# Fitting a nanobody to a DUF3850 protein

The surface covered by the nanobody consisted mainly of β-strands and the nearby amino terminus, with hydrophobic side chains bordered by charged ones. It belonged to an archaeal DUF3850 domain-containing protein, whose sequence here may represent a single domain. All structures and effects on binding were computed, and none was measured experimentally.

Target sequence: MIIHELKTVNPYFNDIWNRIKNFDVRLNDRDFKVNDYVLLREFDPTTLNKYLFREILCRIYYIFKDSKFLKKNIIIIGIHIIEKVRLK

Starting nanobody: QVQLQESGGGLVQPGGSLRLSCAASGSISRILITGWYRQTPGNQRELVATIDFDDIIEYADSLKGRFTISRENAENTVYLQMNSLKPEDTAIYYCKYKARPRGRLYRDYWGQGTQVTVSS

Predicted complex (target, then binder):
């Protein structure tokens, strides 16, 4: 079991923070496994190009990949929130 | 700051048992994953076992059934019970914590290592 640190941009970060969505869609660029952790780090890729002040620790409970309904190398991970953190 | 202290290693005869312990001290906000690794000279550290905060456990396939990992939350301590020890289990055993100190990001913390020697 490992922690995957992931840059997560809005509105998707905020939707997970507010418990509106419980999944994340991204490139399958590492070995995601059920029961691994993801640390979602709020990130502004445009104006600031830096991390902001919120994080969400989640556990992966579901993995959907390698399907004809997805573009190549796209993964969907189902996540449960363990802890929400404000750094400032 | 997080510090780890390992104990319980030593010399044991084949077929014997040892119980390793590793206690974490310092200002710790959350311990997420704890585990044991071992290393022989000239080789990389290899996984022995991990346990997370939800008590989900992983063992190296070759060690399943002989080794048992457990933890005690009140003391921030993780244990490795090693039974039916064989000479090939001779190694330095390291505990590892993946933990968040207060006001910090998650980091890996390693113990100093404890020698386990299995020989007649």
């Amino acid at each position: 079991m490992i922690i995957h640190e992931l840059k997560t941009v809005n509105p998707y970060f905020n939707d997970i923070w507010n418990r509106i969505k419980n999944f994340d869609v991204r490139l399958n660029d590492r070995d995601f496994k059920v029961n691994d952790y993801v640390l979602l780090r709020e990130f502004d890729p445009t104006t600031l190009n830096k991390y902001l002040f919120r994080e969400i620790l989640c556990r992966i409970y579901y993995i959907f990949k390698d399907s004809k309904f997805l573009k190549k190398n796209i993964i969907i991970i189902g996540i449960h929130i363990i802890e929400k953190v404000r750094l400032k | 700051q997080v510090q780890l202290q390992e104990s319980g290693g030593g010399l044991v005869q084949p077929g014997g048992s040892l119980r390793l312990s590793c206690a974490a001290s310092g200002s710790i906000s959350r311990i997420l994953i704890t585990g044991w690794y071992r290393q022989t000279p000239g080789n990389q550290r290899e996984l022995v076992a991990t346990i997370d905060f939800d008590d989900i456990i992983e063992y190296a396939d070759s060690l399943k059934g002989r080794f048992t990992i457990s933890r005690e939350n009140a003391e921030n301590t993780v244990y490795l019970q090693m039974n039916s020890l064989k000479p090939e289990d001779t190694a330095i055993y390291y505990c590892k914590y993946k933990a968040r100190p207060r006001g910090r990001l998650y980091r890996d913390y390693w113990g100093q290592g404890t020698q386990v020697t299995v020989s007649s």

Numbering runs sequentially along each chain, without an antibody numbering scheme. At the start, the binder's CDR1 lay against target I3, Y37 and L57, CDR2 reached target M1, Y37, R59 and I82, and CDR3 extended toward target E55, E83 and V85. In each round, a script made replacements in the baseline, the best design up to that point.

## Round 1: F53R

Binder F53, in CDR2, rested against target I82. Replacing it with arginine left the ranking essentially unchanged, and the baseline stayed. The arginine only grazed target Y37, I82 and E83, suggesting that the ring's packing was not critical.

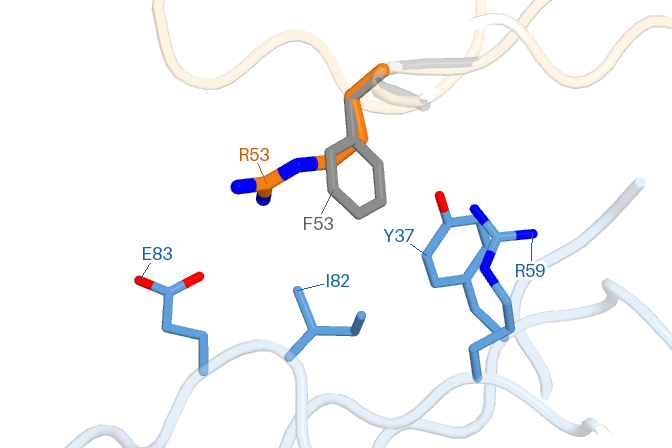
F53R near target Y37, R59, I82 and E83, with the old side chain gray, the new one orange and target residues blue. In every panel, a dashed line is a polar contact in that particular model; the discussion ignores those that don't recur across predictions.

## Round 2: I56R

In CDR2, binder I56 packed against target M1. I56R ranked better and became the baseline. Arginine kept that contact, packed against target N35 and hydrogen-bonded to its side chain and backbone. Its reach and polar tip probably outweighed the nearby positive charge of target R59. Elsewhere, binder I33 met target I3, binder L105 met target E55, and binder K98 paired with target E5.

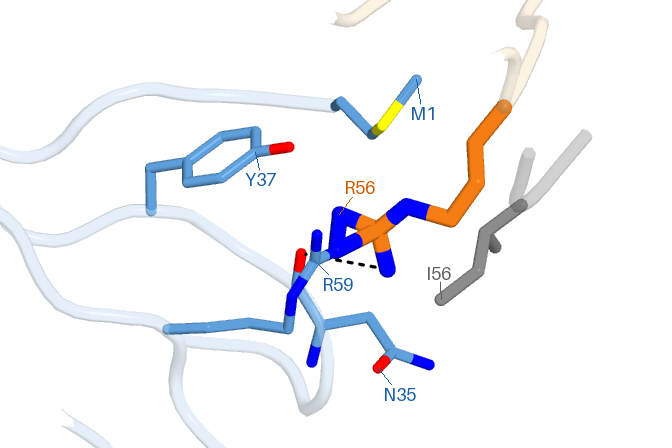
I56R with target M1, N35, Y37 and R59.

## Round 3: D52K + G103R

Binder D52, in CDR2, packed against target M1 and Y37 and hydrogen-bonded to the tyrosine, while G103 in CDR3 only brushed target L87. The pair ranked far worse and was discarded. No reliable binding pose emerged. Putting a positive charge near target R59 was a plausible cause, but the two replacements could not be separated.

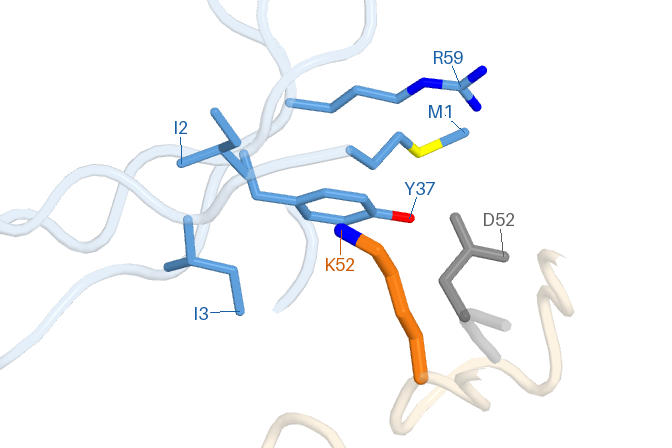
D52K with target M1, I2, I3, Y37 and R59.

## Round 4: K98F

Binder K98, in CDR3, touched target I3 and formed a salt bridge with target E5. Phenylalanine was predicted to improve binding and was carried forward. It retained the I3 contact and gave up the salt bridge. A nonpolar ring probably suited this hydrophobic spot better than a lysine, whose charge is costly to shield from water.

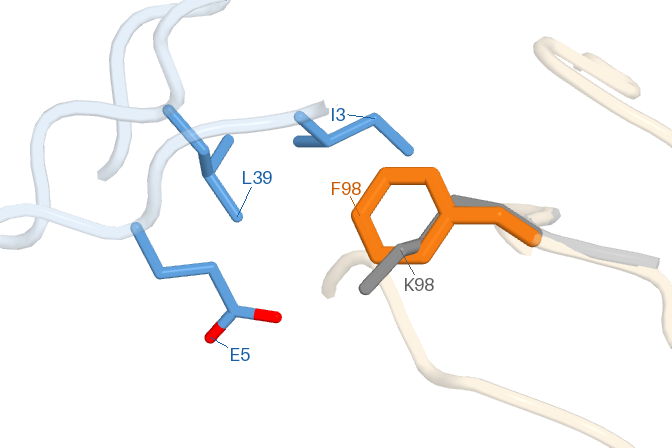
K98F with target I3, E5 and L39.

## Round 5: L32M + D54E + Y106F

Binder L32 in CDR1 packed against target I3, Y37 and L57, and D54 in CDR2 paired with target R59. Y106 in CDR3 lay against target L39, L57 and E83, hydrogen-bonding to E83 and, through its backbone, to target E55. The combination was computed to be about neutral and was not kept.

Methionine retained only the L57 contact, while glutamate preserved the salt bridge. Phenylalanine lost the hydrogen bond to E83 but added target V85, and binder F98 reached target L39 and L57. Gains and losses may have canceled.

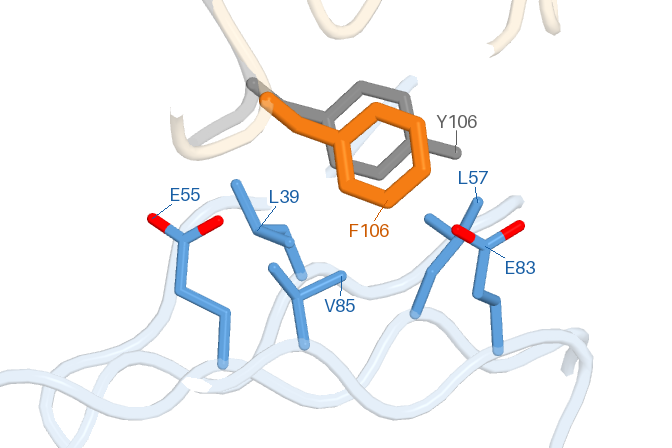
Y106F with target L39, E55, L57, E83 and V85.

## Round 6: F98W + R100Q

Within CDR3, binder F98 touched target I3, while R100 formed a salt bridge with target E83 and packed against target V85. This design underperformed in silico, so the baseline held. Tryptophan contacted target I3 and E5, but glutamine scarcely reached E83 or V85. Losing arginine's charge and length may have mattered, although that replacement was not tested alone.

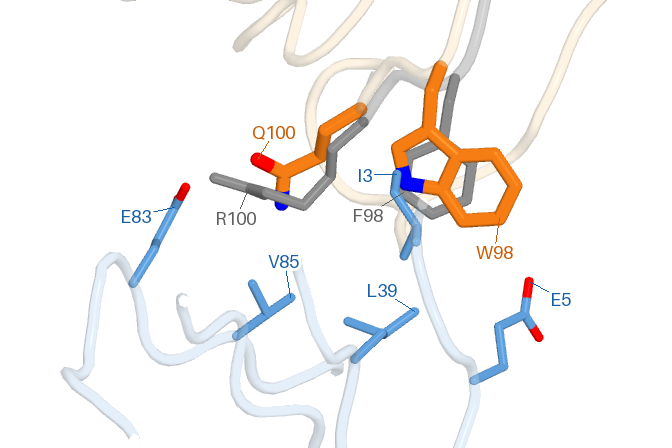
F98W + R100Q with target I3, E5, L39, E83 and V85.

## Round 7: D54L

Binder D54 formed a salt bridge with target R59. With leucine in its place, the design ranked about level and was not adopted. Leucine could not pair with R59 and only skimmed target Y37, so this salt bridge apparently contributed little.

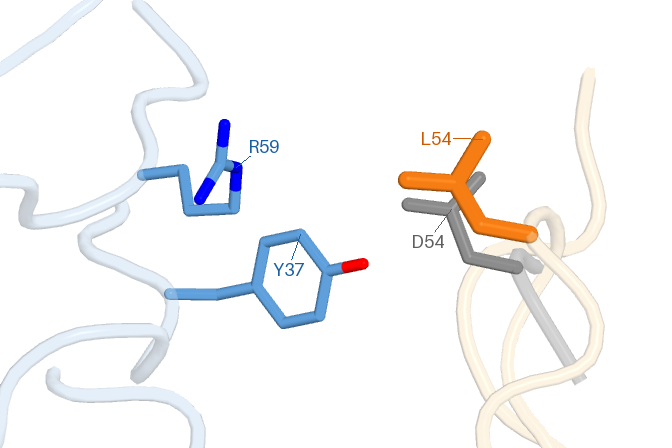
D54L with target Y37 and R59.

## Round 8: T50N + E58D + F98W

In CDR2, binder T50 lightly touched target M1 and E58 hydrogen-bonded to its backbone. Binder F98 packed against target I3. Predicted binding hardly changed, and the baseline remained. Both asparagine and aspartate hydrogen-bonded to the M1 backbone, while tryptophan kept the I3 contact. Its tolerance here pointed toward R100Q as the problem in round 6, without proving it.

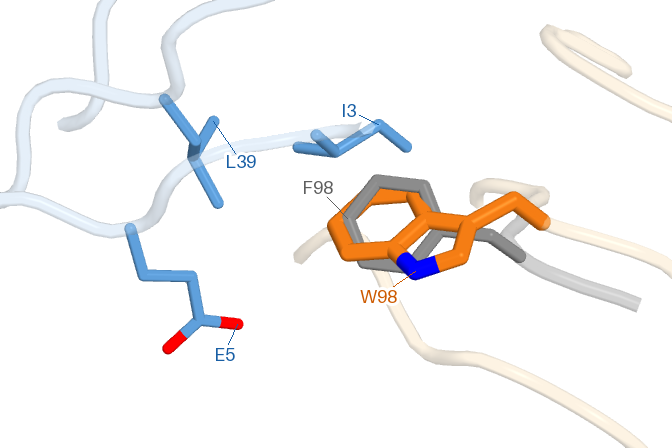
F98W with target I3, E5 and L39.

## Round 9: I51L

Binder I51, in CDR2, had no persistent contact with the target. I51L performed much like the baseline in silico and was set aside. Leucine grazed target M1, and binder E58 gained packing there, but this conservative change seemed too peripheral to matter.

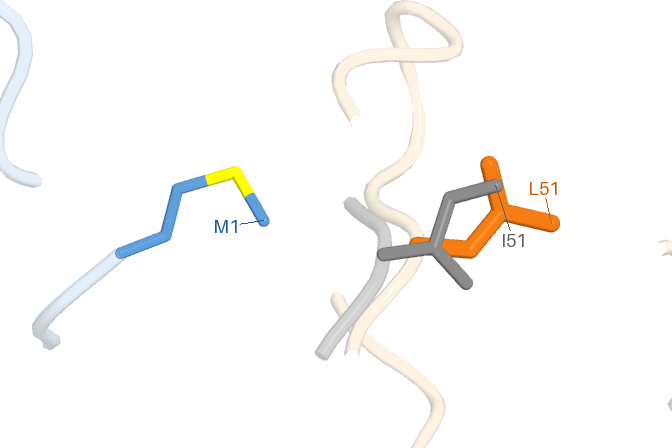
I51L with target M1.

## Round 10: R30K

In CDR1, binder R30 formed a salt bridge with target E83. Lysine ranked about the same, leaving the baseline in place. It kept the charge but made only glancing contact with target L57, I82 and E83. A close ion pair from this position therefore appeared optional.

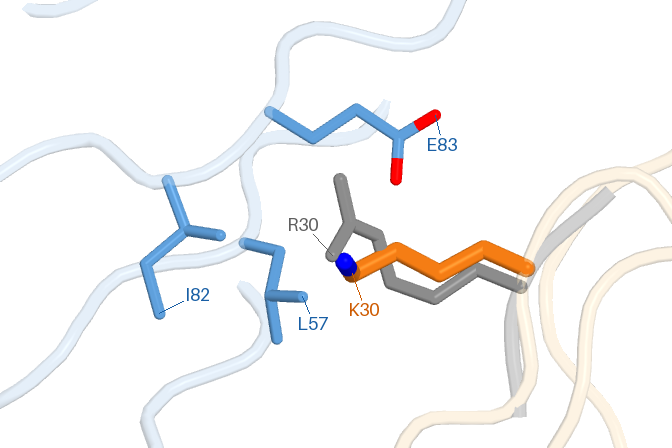
R30K with target L57, I82 and E83.

## Round 11: Y106D

Binder Y106 covered target L39, L57 and E83, with hydrogen bonds to target E55 and E83. Aspartate was predicted to impair binding and was rejected. It held no lasting target contact, and a new hydrogen bond from binder T50 to the target M1 backbone did not compensate. A short acid probably could not cover the leucines and was poorly suited to the neighboring glutamates.

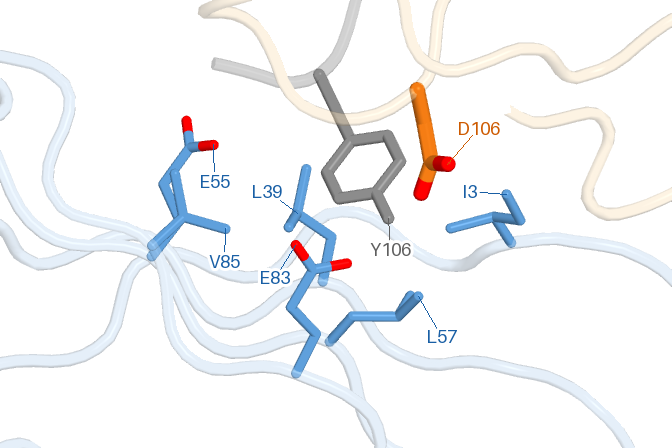
Y106D with target I3, L39, E55, L57, E83 and V85.

## Round 12: L32Y + D52F

Binder L32 rested on target I3, Y37 and L57, while D52 touched target M1 and hydrogen-bonded to Y37. The pair was computed to be strongly unfavorable and was dropped. The complex had no dependable pose from which to read contacts. Crowding around Y37 or loss of the hydrogen bond could have contributed, but neither replacement was isolated.

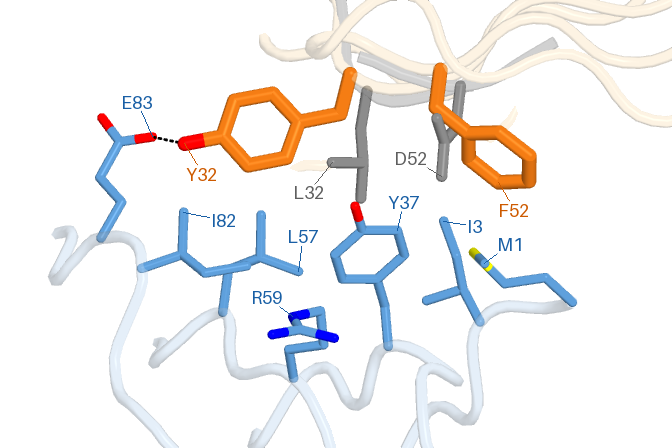
L32Y + D52F with target M1, I3, Y37, L57, R59, I82 and E83.

## Round 13: D54E + Y106W + D108N

Binder D54 paired with target R59, Y106 covered target L39, L57 and E83, and D108 in CDR3 made no stable target contact. Together, the replacements outperformed the baseline in silico, and all were carried forward.

Glutamate maintained the salt bridge, and asparagine stayed clear of the target. Tryptophan kept the leucine contacts and the backbone hydrogen bond to target E55, but lost contact with E83. A broader ring or the removal of a negative charge might have helped, although the contacts did not establish the cause.

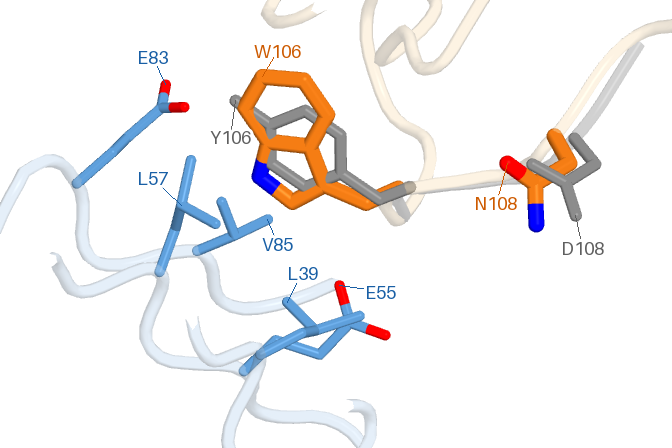
Y106W + D108N with target L39, E55, L57, E83 and V85.

## Round 14: R102I

Binder R102, in CDR3, did not consistently touch the target. Isoleucine had little computed effect and was not retained. It also stayed off the surface, which probably explained the tolerance, although binder R56 lost its hydrogen bond to the target N35 backbone.

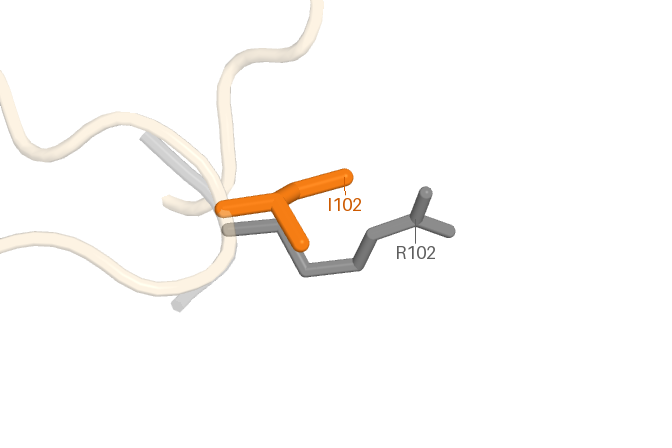
R102I, with no target residue close enough to be drawn.

## Round 15: D52W + R104L

Binder D52 packed against target M1 and Y37 and hydrogen-bonded to Y37, while R104 in CDR3 brushed target V85 and L87. The design ranked far worse and was discarded. Leucine remained marginal. Tryptophan spread over target M1, I2, I3 and Y37 without the original hydrogen bond. Binder E54 gained a hydrogen bond to Y37, but binder I33 and F53 lost their packing against it, suggesting that the bulky ring displaced its neighbors.

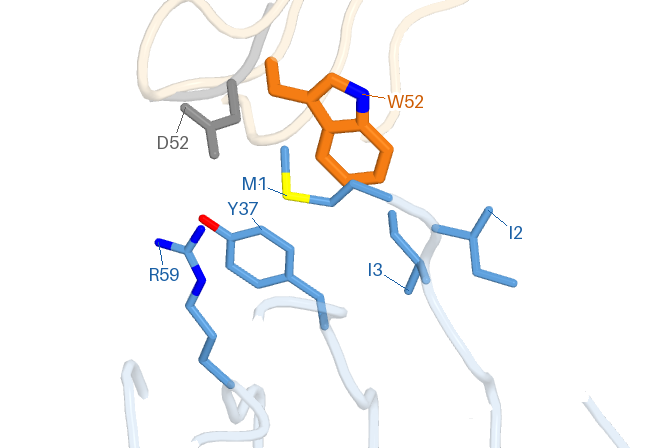
D52W with target M1, I2, I3, Y37 and R59.

## Round 16: D52Y

This replacement changed only binder D52, with its packing against target M1 and hydrogen bond to target Y37. It was predicted to impair binding severely, and the baseline stood. Tyrosine touched target I2 and Y37 but lost that hydrogen bond. Binder F53, E54 and R56 also lost interactions with target Y37, R59 and M1, respectively. Together with rounds 3, 12 and 15, this suggested that a compact hydrogen-bond acceptor here helped seat CDR2.

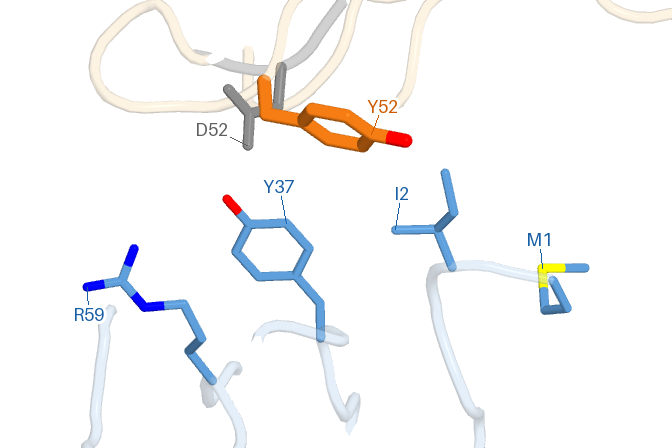
D52Y with target M1, I2, Y37 and R59.

## Round 17: L32I + P101L

Binder L32 contacted target I3, Y37 and L57, whereas P101 in CDR3 had no regular target partner. The pair was computed to be favorable and became the baseline. Isoleucine kept Y37 and L57, and the new leucine stayed off the target. Binder F98 gained target L39 and L57, and binder W106 gained packing against target E55, while binder R56 lost its hydrogen bond to the target N35 backbone. Either replacement might have let CDR3 settle more closely.

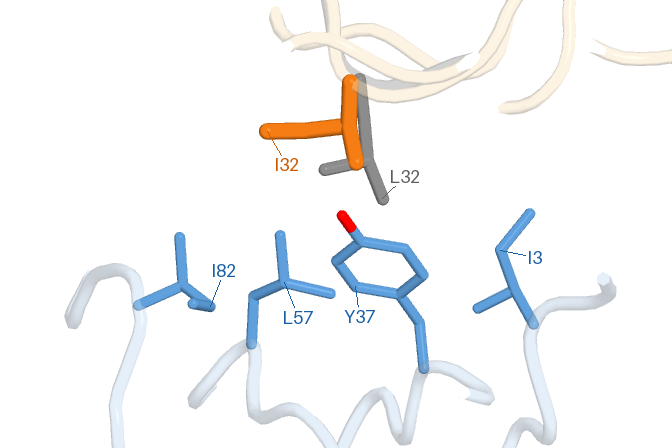
L32I with target I3, Y37, L57 and I82.

## Round 18: T50M

Binder T50 made only slight contact with target M1. Methionine ranked on a par with the baseline and was not kept. The longer side chain packed against M1, but that extra contact apparently added little.

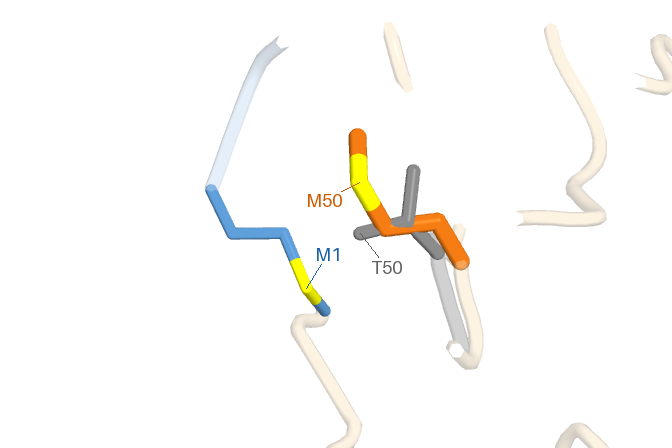
T50M with target M1.

## What the predictions favor

The best design came from round 17 and carried L32I + D54E + I56R + K98F + P101L + Y106W + D108N. It ranked far better than the starting nanobody, and its interface was predicted with confidence.

Final nanobody: QVQLQESGGGLVQPGGSLRLSCAASGSISRIIITGWYRQTPGNQRELVATIDFEDRIEYADSLKGRFTISRENAENTVYLQMNSLKPEDTAIYYCKYFARLRGRLWRNYWGQGTQVTVSS

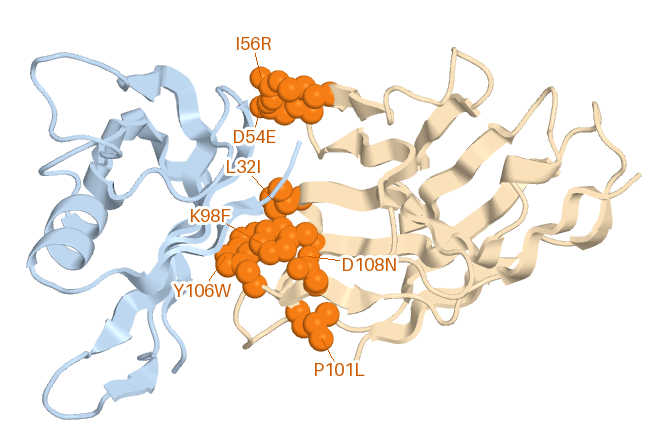
The final complex, with the target pale blue, the binder pale orange and side chains that differ from the start as orange spheres.

The predictions favored hydrophobic coverage of target I3, Y37, L39 and L57, supplied by aliphatic side chains at binder positions 32 and 33 and aromatic rings at 98 and 106. Beside this patch, they favored the compact binder D52, hydrogen-bonded to target Y37, and a long arginine at binder position 56 against target M1. Binder R100, facing target E83 and V85, appeared worth keeping, though the evidence was indirect. The salt bridges from binder positions 30 and 54 seemed dispensable, and positions 50, 51, 53 and 102 tolerated the changes tried.

The changes to avoid, according to these predictions, were a bulky ring at binder position 52, probably a positive charge there too, and a short acid in place of the ring at 106.